# Mutating a minibinder against a Brevundimonas VapC toxin

The target was a VapC family toxin from a Brevundimonas type II toxin-antitoxin system.

Target sequence: MTGYVIDASVFIAGLVEEDQTQTARALLIDAEVSGAVAPGHVLLEVMNGLLMKERRGFIDRAYREEALNRFLGYGLRLDTARQPGAAHRRTMDLADRHGLTVYDAAYLELAQREGLVLGSLDKALRRAALALGVDIAPR

Starting binder: MDELLAGLPPRARRTVRWILELYADDVGDPSYRPDFVELVANALRRLSGMTEERAERVARRLWAELAKEVRRR

The two are predicted to dock like this:
């Protein structure tokens, strides 16, 4: 199985200059080639991350708008067709067991269900993935 | 730039265009060039079937063309 579940942390690092930007960009390009998927709420998380970068003074309004446009142009498939009972319960259980928000656990549930590599820079989410035997990127 | 991109399969063109957008603000700093060339060449090899040598040549031309476009503001 090839392809990646990509969380907002990877997108933010690839769009806003920081120490992990080159690593994030390499992952995003590999994921666009092999297949990139995310839960539907990734858009709101990326929007919020960019907004916070502007509010904290790391980027200005013009850069934020360009970064958002770059995100929207990325070839990403959104997982919007959820079965309400089983996927919901699995997501909550993963959140409880690993001390995650339900938003973060949704990335993990998707990666496990689809047998995909989890692309994330979030330390807690990466540790939860490894505990479940879900491969992570970057390594 | 448009001529280099027009010769690519549609999927390769989309991915390369996206990379060009990511590096548009960085092209004035030559320290970003090796990473750009590696990423573009890899995409060209995987999405268009270019040899490694040709993919690197095209990536280097794309960097040069991007630098020219950014300077023509």
């Amino acid at each position: 199985m090839t392809g990646y579940v990509i969380d907002a942390s990877v997108f933010i690092a690839g769009l806003v200059e920081e120490d992990q930007t080159q690593t994030a960009r390499a992952l995003l390009i590999d994921a666009e080639v092999s297949g990139a998927v995310a839960p539907g709420h990734v858009l709101l998380e990326v929007m919020n991350g960019l907004l916070m970068k502007e509010r904290r003074g790391f980027i200005d309004r013009a850069y934020r708008e360009e970064a958002l446009n770059r995100f929207l142009g990325y070839g990403l498939r959104l997982d919007t067709a959820r079965q309400p009972g089983a996927a919901h319960r699995r997501t909550m259980d993963l959140a409880d067991r690993h001390g995650l928000t339900v938003y973060d656990a949704a990335y993990l549930e998707l990666a496990q269900r689809e047998g995909l590599v989890l692309g994330s820079l979030d330390k807690a989410l990466r540790r939860a993935a490894l505990a479940l035997g879900v491969d992570i990127a970057p390594r | 730039m448009d001529e280099l991109l027009a010769g690519l399969p549609p999927r390769a063109r989309r991915t390369v265009r996206w990379i060009l957008e990511l590096y548009a603000d960085d092209v004035g700093d030559p320290s970003y060039r090796p990473d750009f060339v590696e990423l573009v060449a890899n995409a060209l090899r995987r999405l268009s079937g270019m040899t490694e040598e040709r993919a690197e040549r095209v990536a280097r031309r794309l960097w040069a063309e991007l630098a020219k476009e950014v300077r023509r503001r």

All structures and changes in binding described here were computed, and none was measured.

## The surface around target I29 and V33

The first design combined T15I and D35N and was expected to improve binding. The starting binder had no reliable placement on the target. Now I15, in binder helix 2, rested against target I29 and E32, while N35, in helix 3, lay against target Q22 and made a backbone hydrogen bond with it. Added hydrophobic surface or the lost negative charge could have helped. This design became the reference, and both mutations were carried forward.

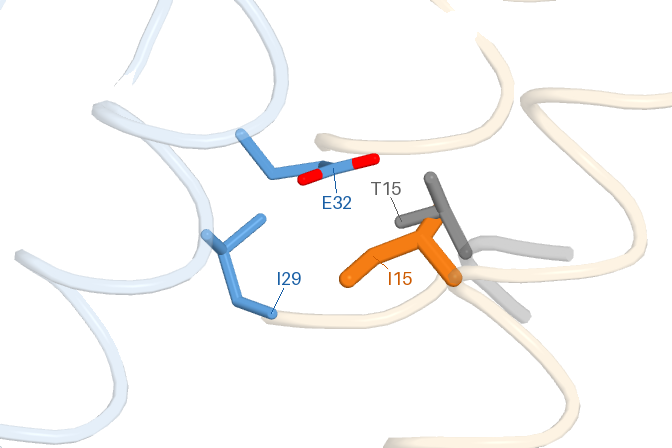
Binder T15I beside target I29 and E32, with the old side chain gray, the new one orange and target residues blue. In every panel, a dashed line is a polar contact in that particular model; only those that persist from model to model count as bonds in the text.

The predicted effect of I15K with Y32E was strongly detrimental. Binder I15 had contacted target I29 and E32, and binder Y32 had grazed target E17, but the variant could not be docked convincingly. Charging a hydrophobic contact and placing one glutamate near another were both plausible causes.

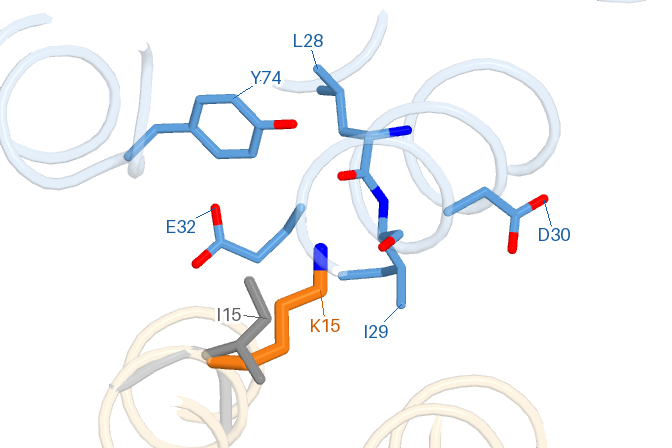
Binder I15K, overlaid on the earlier pose, near target I29 and E32.

Computationally, the binder carrying L39I and L47Q bound far less favorably than the reference. In helix 3, L39 had covered target R25, A26 and I29, and L47 had met target V33. No dependable pose remained, perhaps because isoleucine branches differently or because polar glutamine suits a valine neighbor poorly.

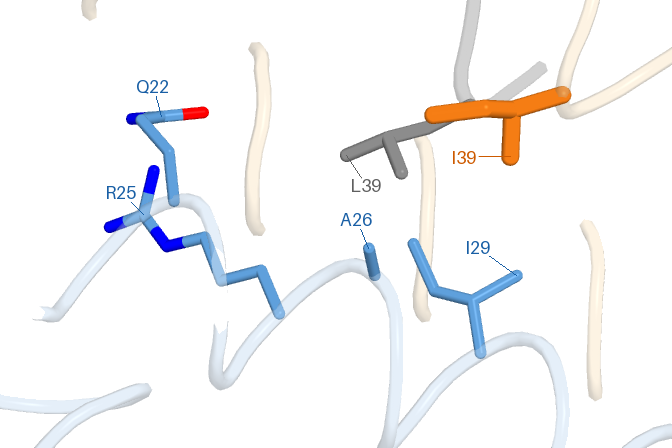
Binder L39I with target Q22, R25, A26 and I29.

## Binder helix 2 and its neighbors

In simulations, the E21H variant was predicted to bind much more favorably than the reference. Binder E21 had offered only a backbone hydrogen bond to target R70. H21 kept it, hydrogen-bonded to target E66 and nestled against target E66, N69 and R70. Removing a negative charge near E66 probably helped.

The wider interface shifted too. Binder W18 reached target G73, binder Y32 and R46 gained hydrogen bonds to target E17 and S34 respectively, and binder D25 no longer crowded target E66. Binder I15 and W18 both left target I29. This design became the reference.

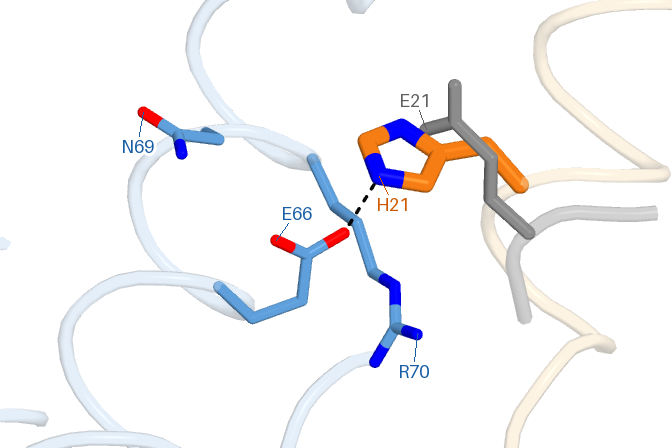
Binder E21H with target E66, N69 and R70.

Following Y23E and Y32N, predicted binding was much weaker, with no trustworthy pose. Binder Y23 had leaned on target R25, while binder Y32 had hydrogen-bonded to target E17 and touched target Q22. Glutamate might seem a natural partner for arginine, but the design gave up two aromatic rings, and either loss could have outweighed that attraction.

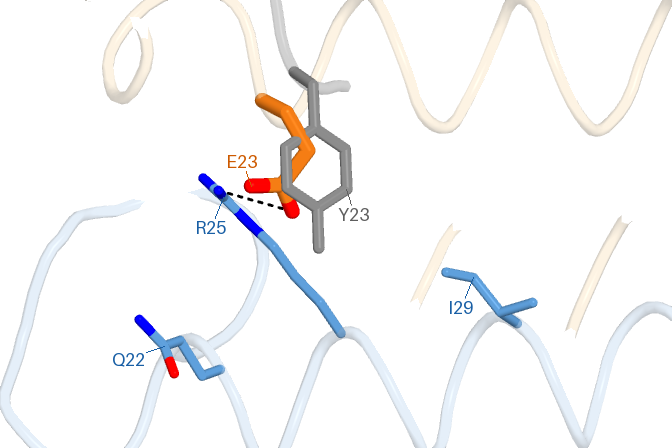
Binder Y23E with target Q22, R25 and I29.

W18I with Y32H was expected to weaken binding greatly, and the complex became too uncertain to interpret. Binder W18 had spanned target L28, E32, G73 and Y74 and hydrogen-bonded to the backbone of target R70. Isoleucine has neither that breadth nor a side-chain donor. However, binder Y32, the partner of target E17, changed too, so the cause was not isolated.

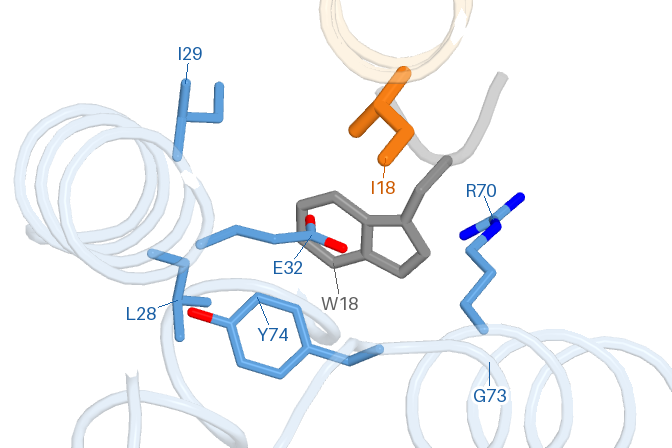
Binder W18I with target L28, I29, E32, R70, G73 and Y74.

The modelled effect of I15V was severely detrimental. Like isoleucine, valine lay against target E32, and binder W18, Y32 and N35 even gained packing contacts. Valine is one carbon smaller and may have filled the space less well, but the contacts did not explain so large a loss.

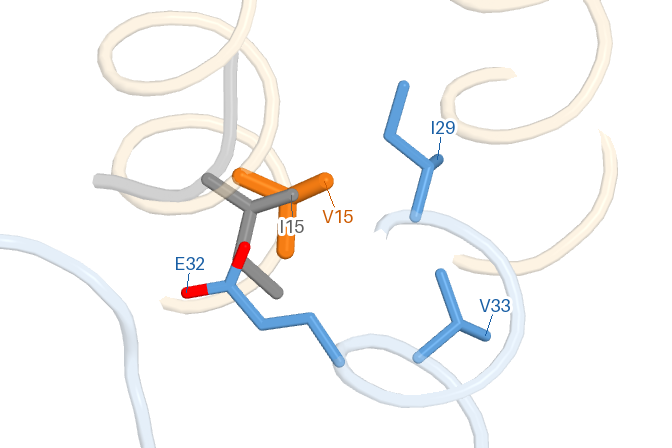
Binder I15V with target I29, E32 and V33.

Computationally, the binder with D25V and D26H compared very poorly with the reference. Binder D25 and D26 had formed salt bridges with target R70 and R25, respectively. V25 only brushed target E66 and R70. H26 replaced an unfavorable charge pairing with target E17 by a hydrogen bond and packing. Binder W18 also lost target G73, and binder H21 lost its bond to target E66. Together, these losses and the two broken salt bridges apparently outweighed the gain.

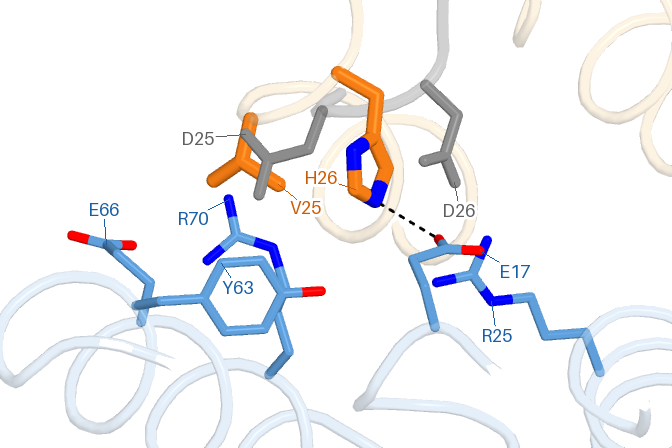
Binder D25V and D26H with target E17, R25, Y63, E66 and R70.

## Binder helix 3 and the surface around target R25

The S48A variant was predicted to bind less favorably than the reference. Neither side chain at this helix 3 position touched the target consistently, so the contacts offered no explanation.

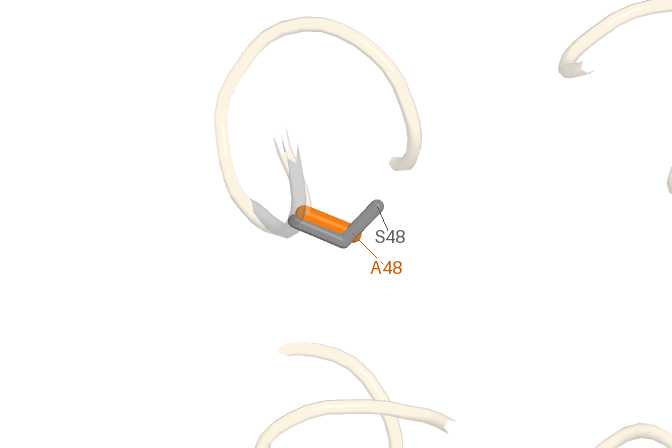
Binder S48A, with no target residue close enough to draw.

After L22P and A43L, the binder was predicted to bind much more weakly and had no credible pose. Binder L22 had rested on target R25 and made a backbone hydrogen bond with it, whereas binder A43 had only skimmed target I29 and V33. Proline could have distorted helix 2, or the larger leucine could have crowded the interface.

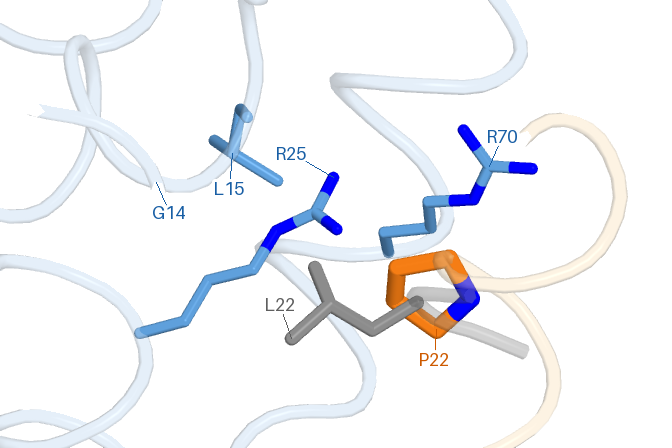
Binder L22P, overlaid on the earlier pose, with target G14, L15, R25 and R70.

L22E alone was also expected to weaken binding sharply. The contact with target R25 gave way to an unresolved pose, despite the complementary charge. Arginine has a hydrocarbon stem as well as a charged tip, and this site seemed to need leucine's nonpolar bulk.

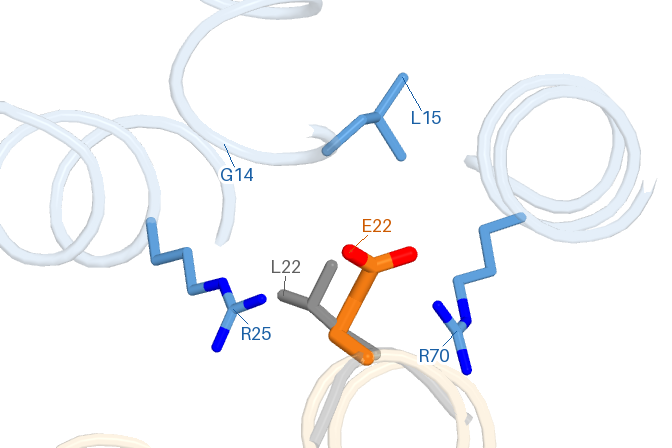
Binder L22E, overlaid on the earlier pose, with target G14, L15, R25 and R70.

The computed effect of R46Q was highly unfavorable. From helix 3, R46 had formed a salt bridge with target D30, a hydrogen bond with target S34 and a packing contact with target V33. Glutamine still touched V33 and hydrogen-bonded to D30, but lost the charge pairing and the bond to S34. Arginine's charge and reach probably both mattered.

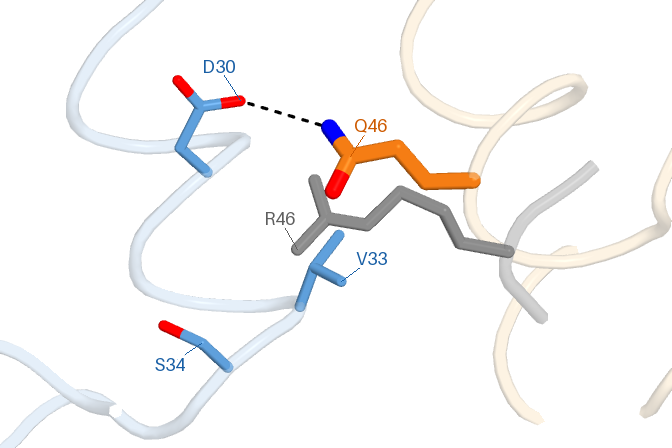
Binder R46Q with target D30, V33 and S34.

## Along binder helix 2, between target R70 and V33

Computationally, the binder carrying A24E and D25P bound more favorably than the reference. Binder A24 had scarcely reached target R70, but E24 took over the salt bridge from binder D25, while P25 settled against target Y63 and R70. Binder N35 regained target Q22, and binder H21 lost its bond to target E66. Keeping the charge pair while adding nonpolar contact may explain the gain, though neither mutation was tested alone. This design became the reference.

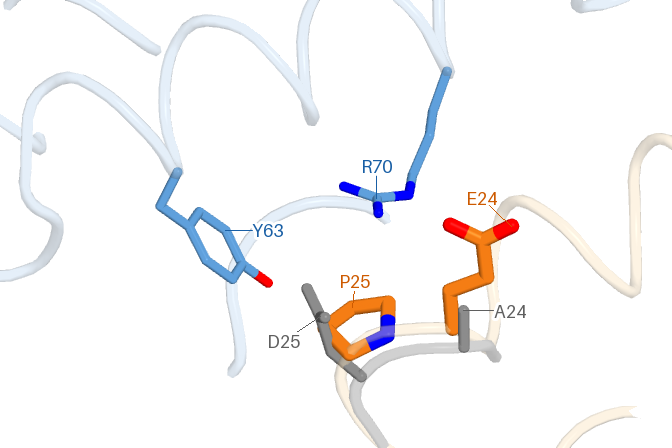
Binder A24E and D25P with target Y63 and R70.

In the modelled complex, the I19M variant was predicted to bind less well than the reference. Both side chains contacted target I29, so any explanation was tentative: flexible methionine may have fitted less snugly than branched isoleucine.

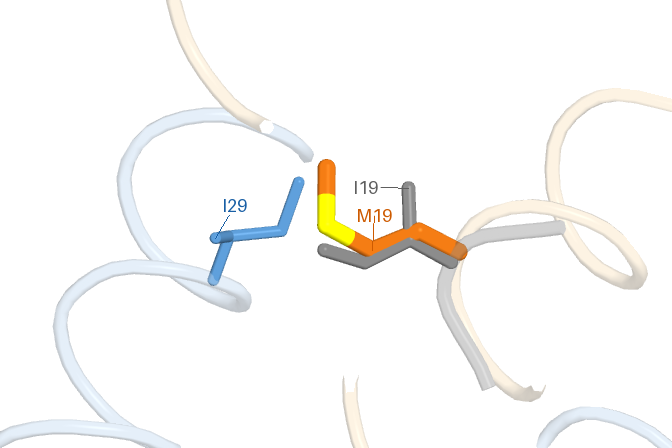
Binder I19M with target I29.

Following R11K and A67K, predicted binding was weaker. Binder R11 had hydrogen-bonded to the backbones of target E32 and V33, whereas K11 bonded to and packed against only V33. Binder W18 traded target E32 for I29, and binder Y23 gained a bond to target Q22. Position 67, in binder helix 4, made no lasting contact either way. Losing arginine's multiple donors was the likelier cause, though unproven.

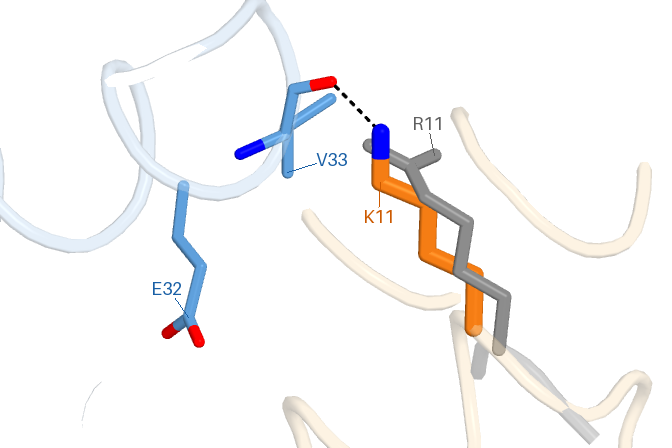
Binder R11K with target E32 and V33.

H21I was expected to weaken binding greatly. Isoleucine kept both the packing and the backbone hydrogen bond with target R70, although binder W18 lost target E32. Histidine's bond to target E66 was already absent, so it could not account for the difference. A flat, polar ring may simply have fitted better than either isoleucine or glutamate.

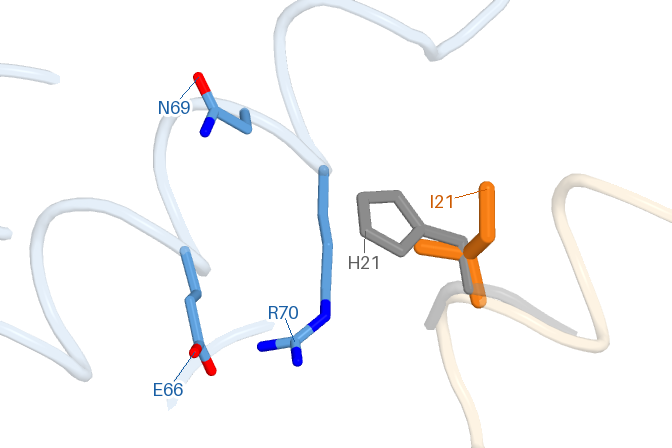
Binder H21I with target E66, N69 and R70.

## What the target wants from a binder

The best design carried T15I, E21H, A24E, D25P and D35N. It had a confidently modelled interface and far better predicted binding than the start.

Final binder: MDELLAGLPPRARRIVRWILHLYEPDVGDPSYRPNFVELVANALRRLSGMTEERAERVARRLWAELAKEVRRR

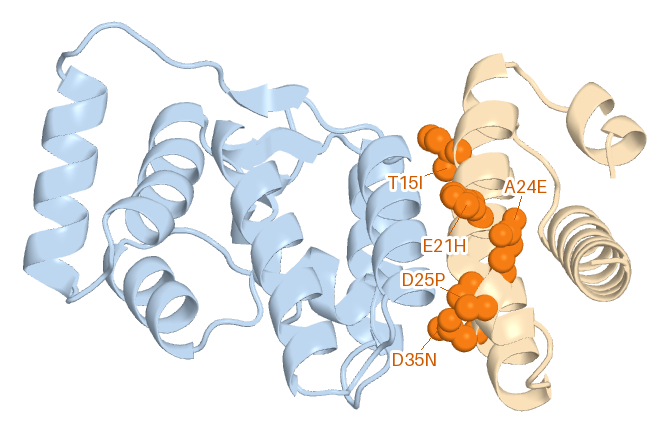
The final complex, with the target pale blue, the binder pale orange and side chains differing from the start shown as orange spheres.

The predictions favored a hydrophobic face on binder helices 2 and 3: I15 against target E32 and V33, I19 against target I29, and L22 against target R25. Binder W18, Y23, L39 and L47 extended this face, and Y32 and N35 met target E17 and Q22, though these six were changed only in pairs.

Around that face, the models preferred histidine at binder position 21, and E24 with P25, all against target R70. They also favored binder R46 for target D30 and S34 and, less certainly, binder R11 for the target backbone and D26 for target R25.

The changes to avoid were shrinking binder I15, charging L22, neutralizing R46 and replacing H21 with glutamate or isoleucine. Even conservative swaps that kept the same partners, such as I15V and I19M, lowered predicted binding.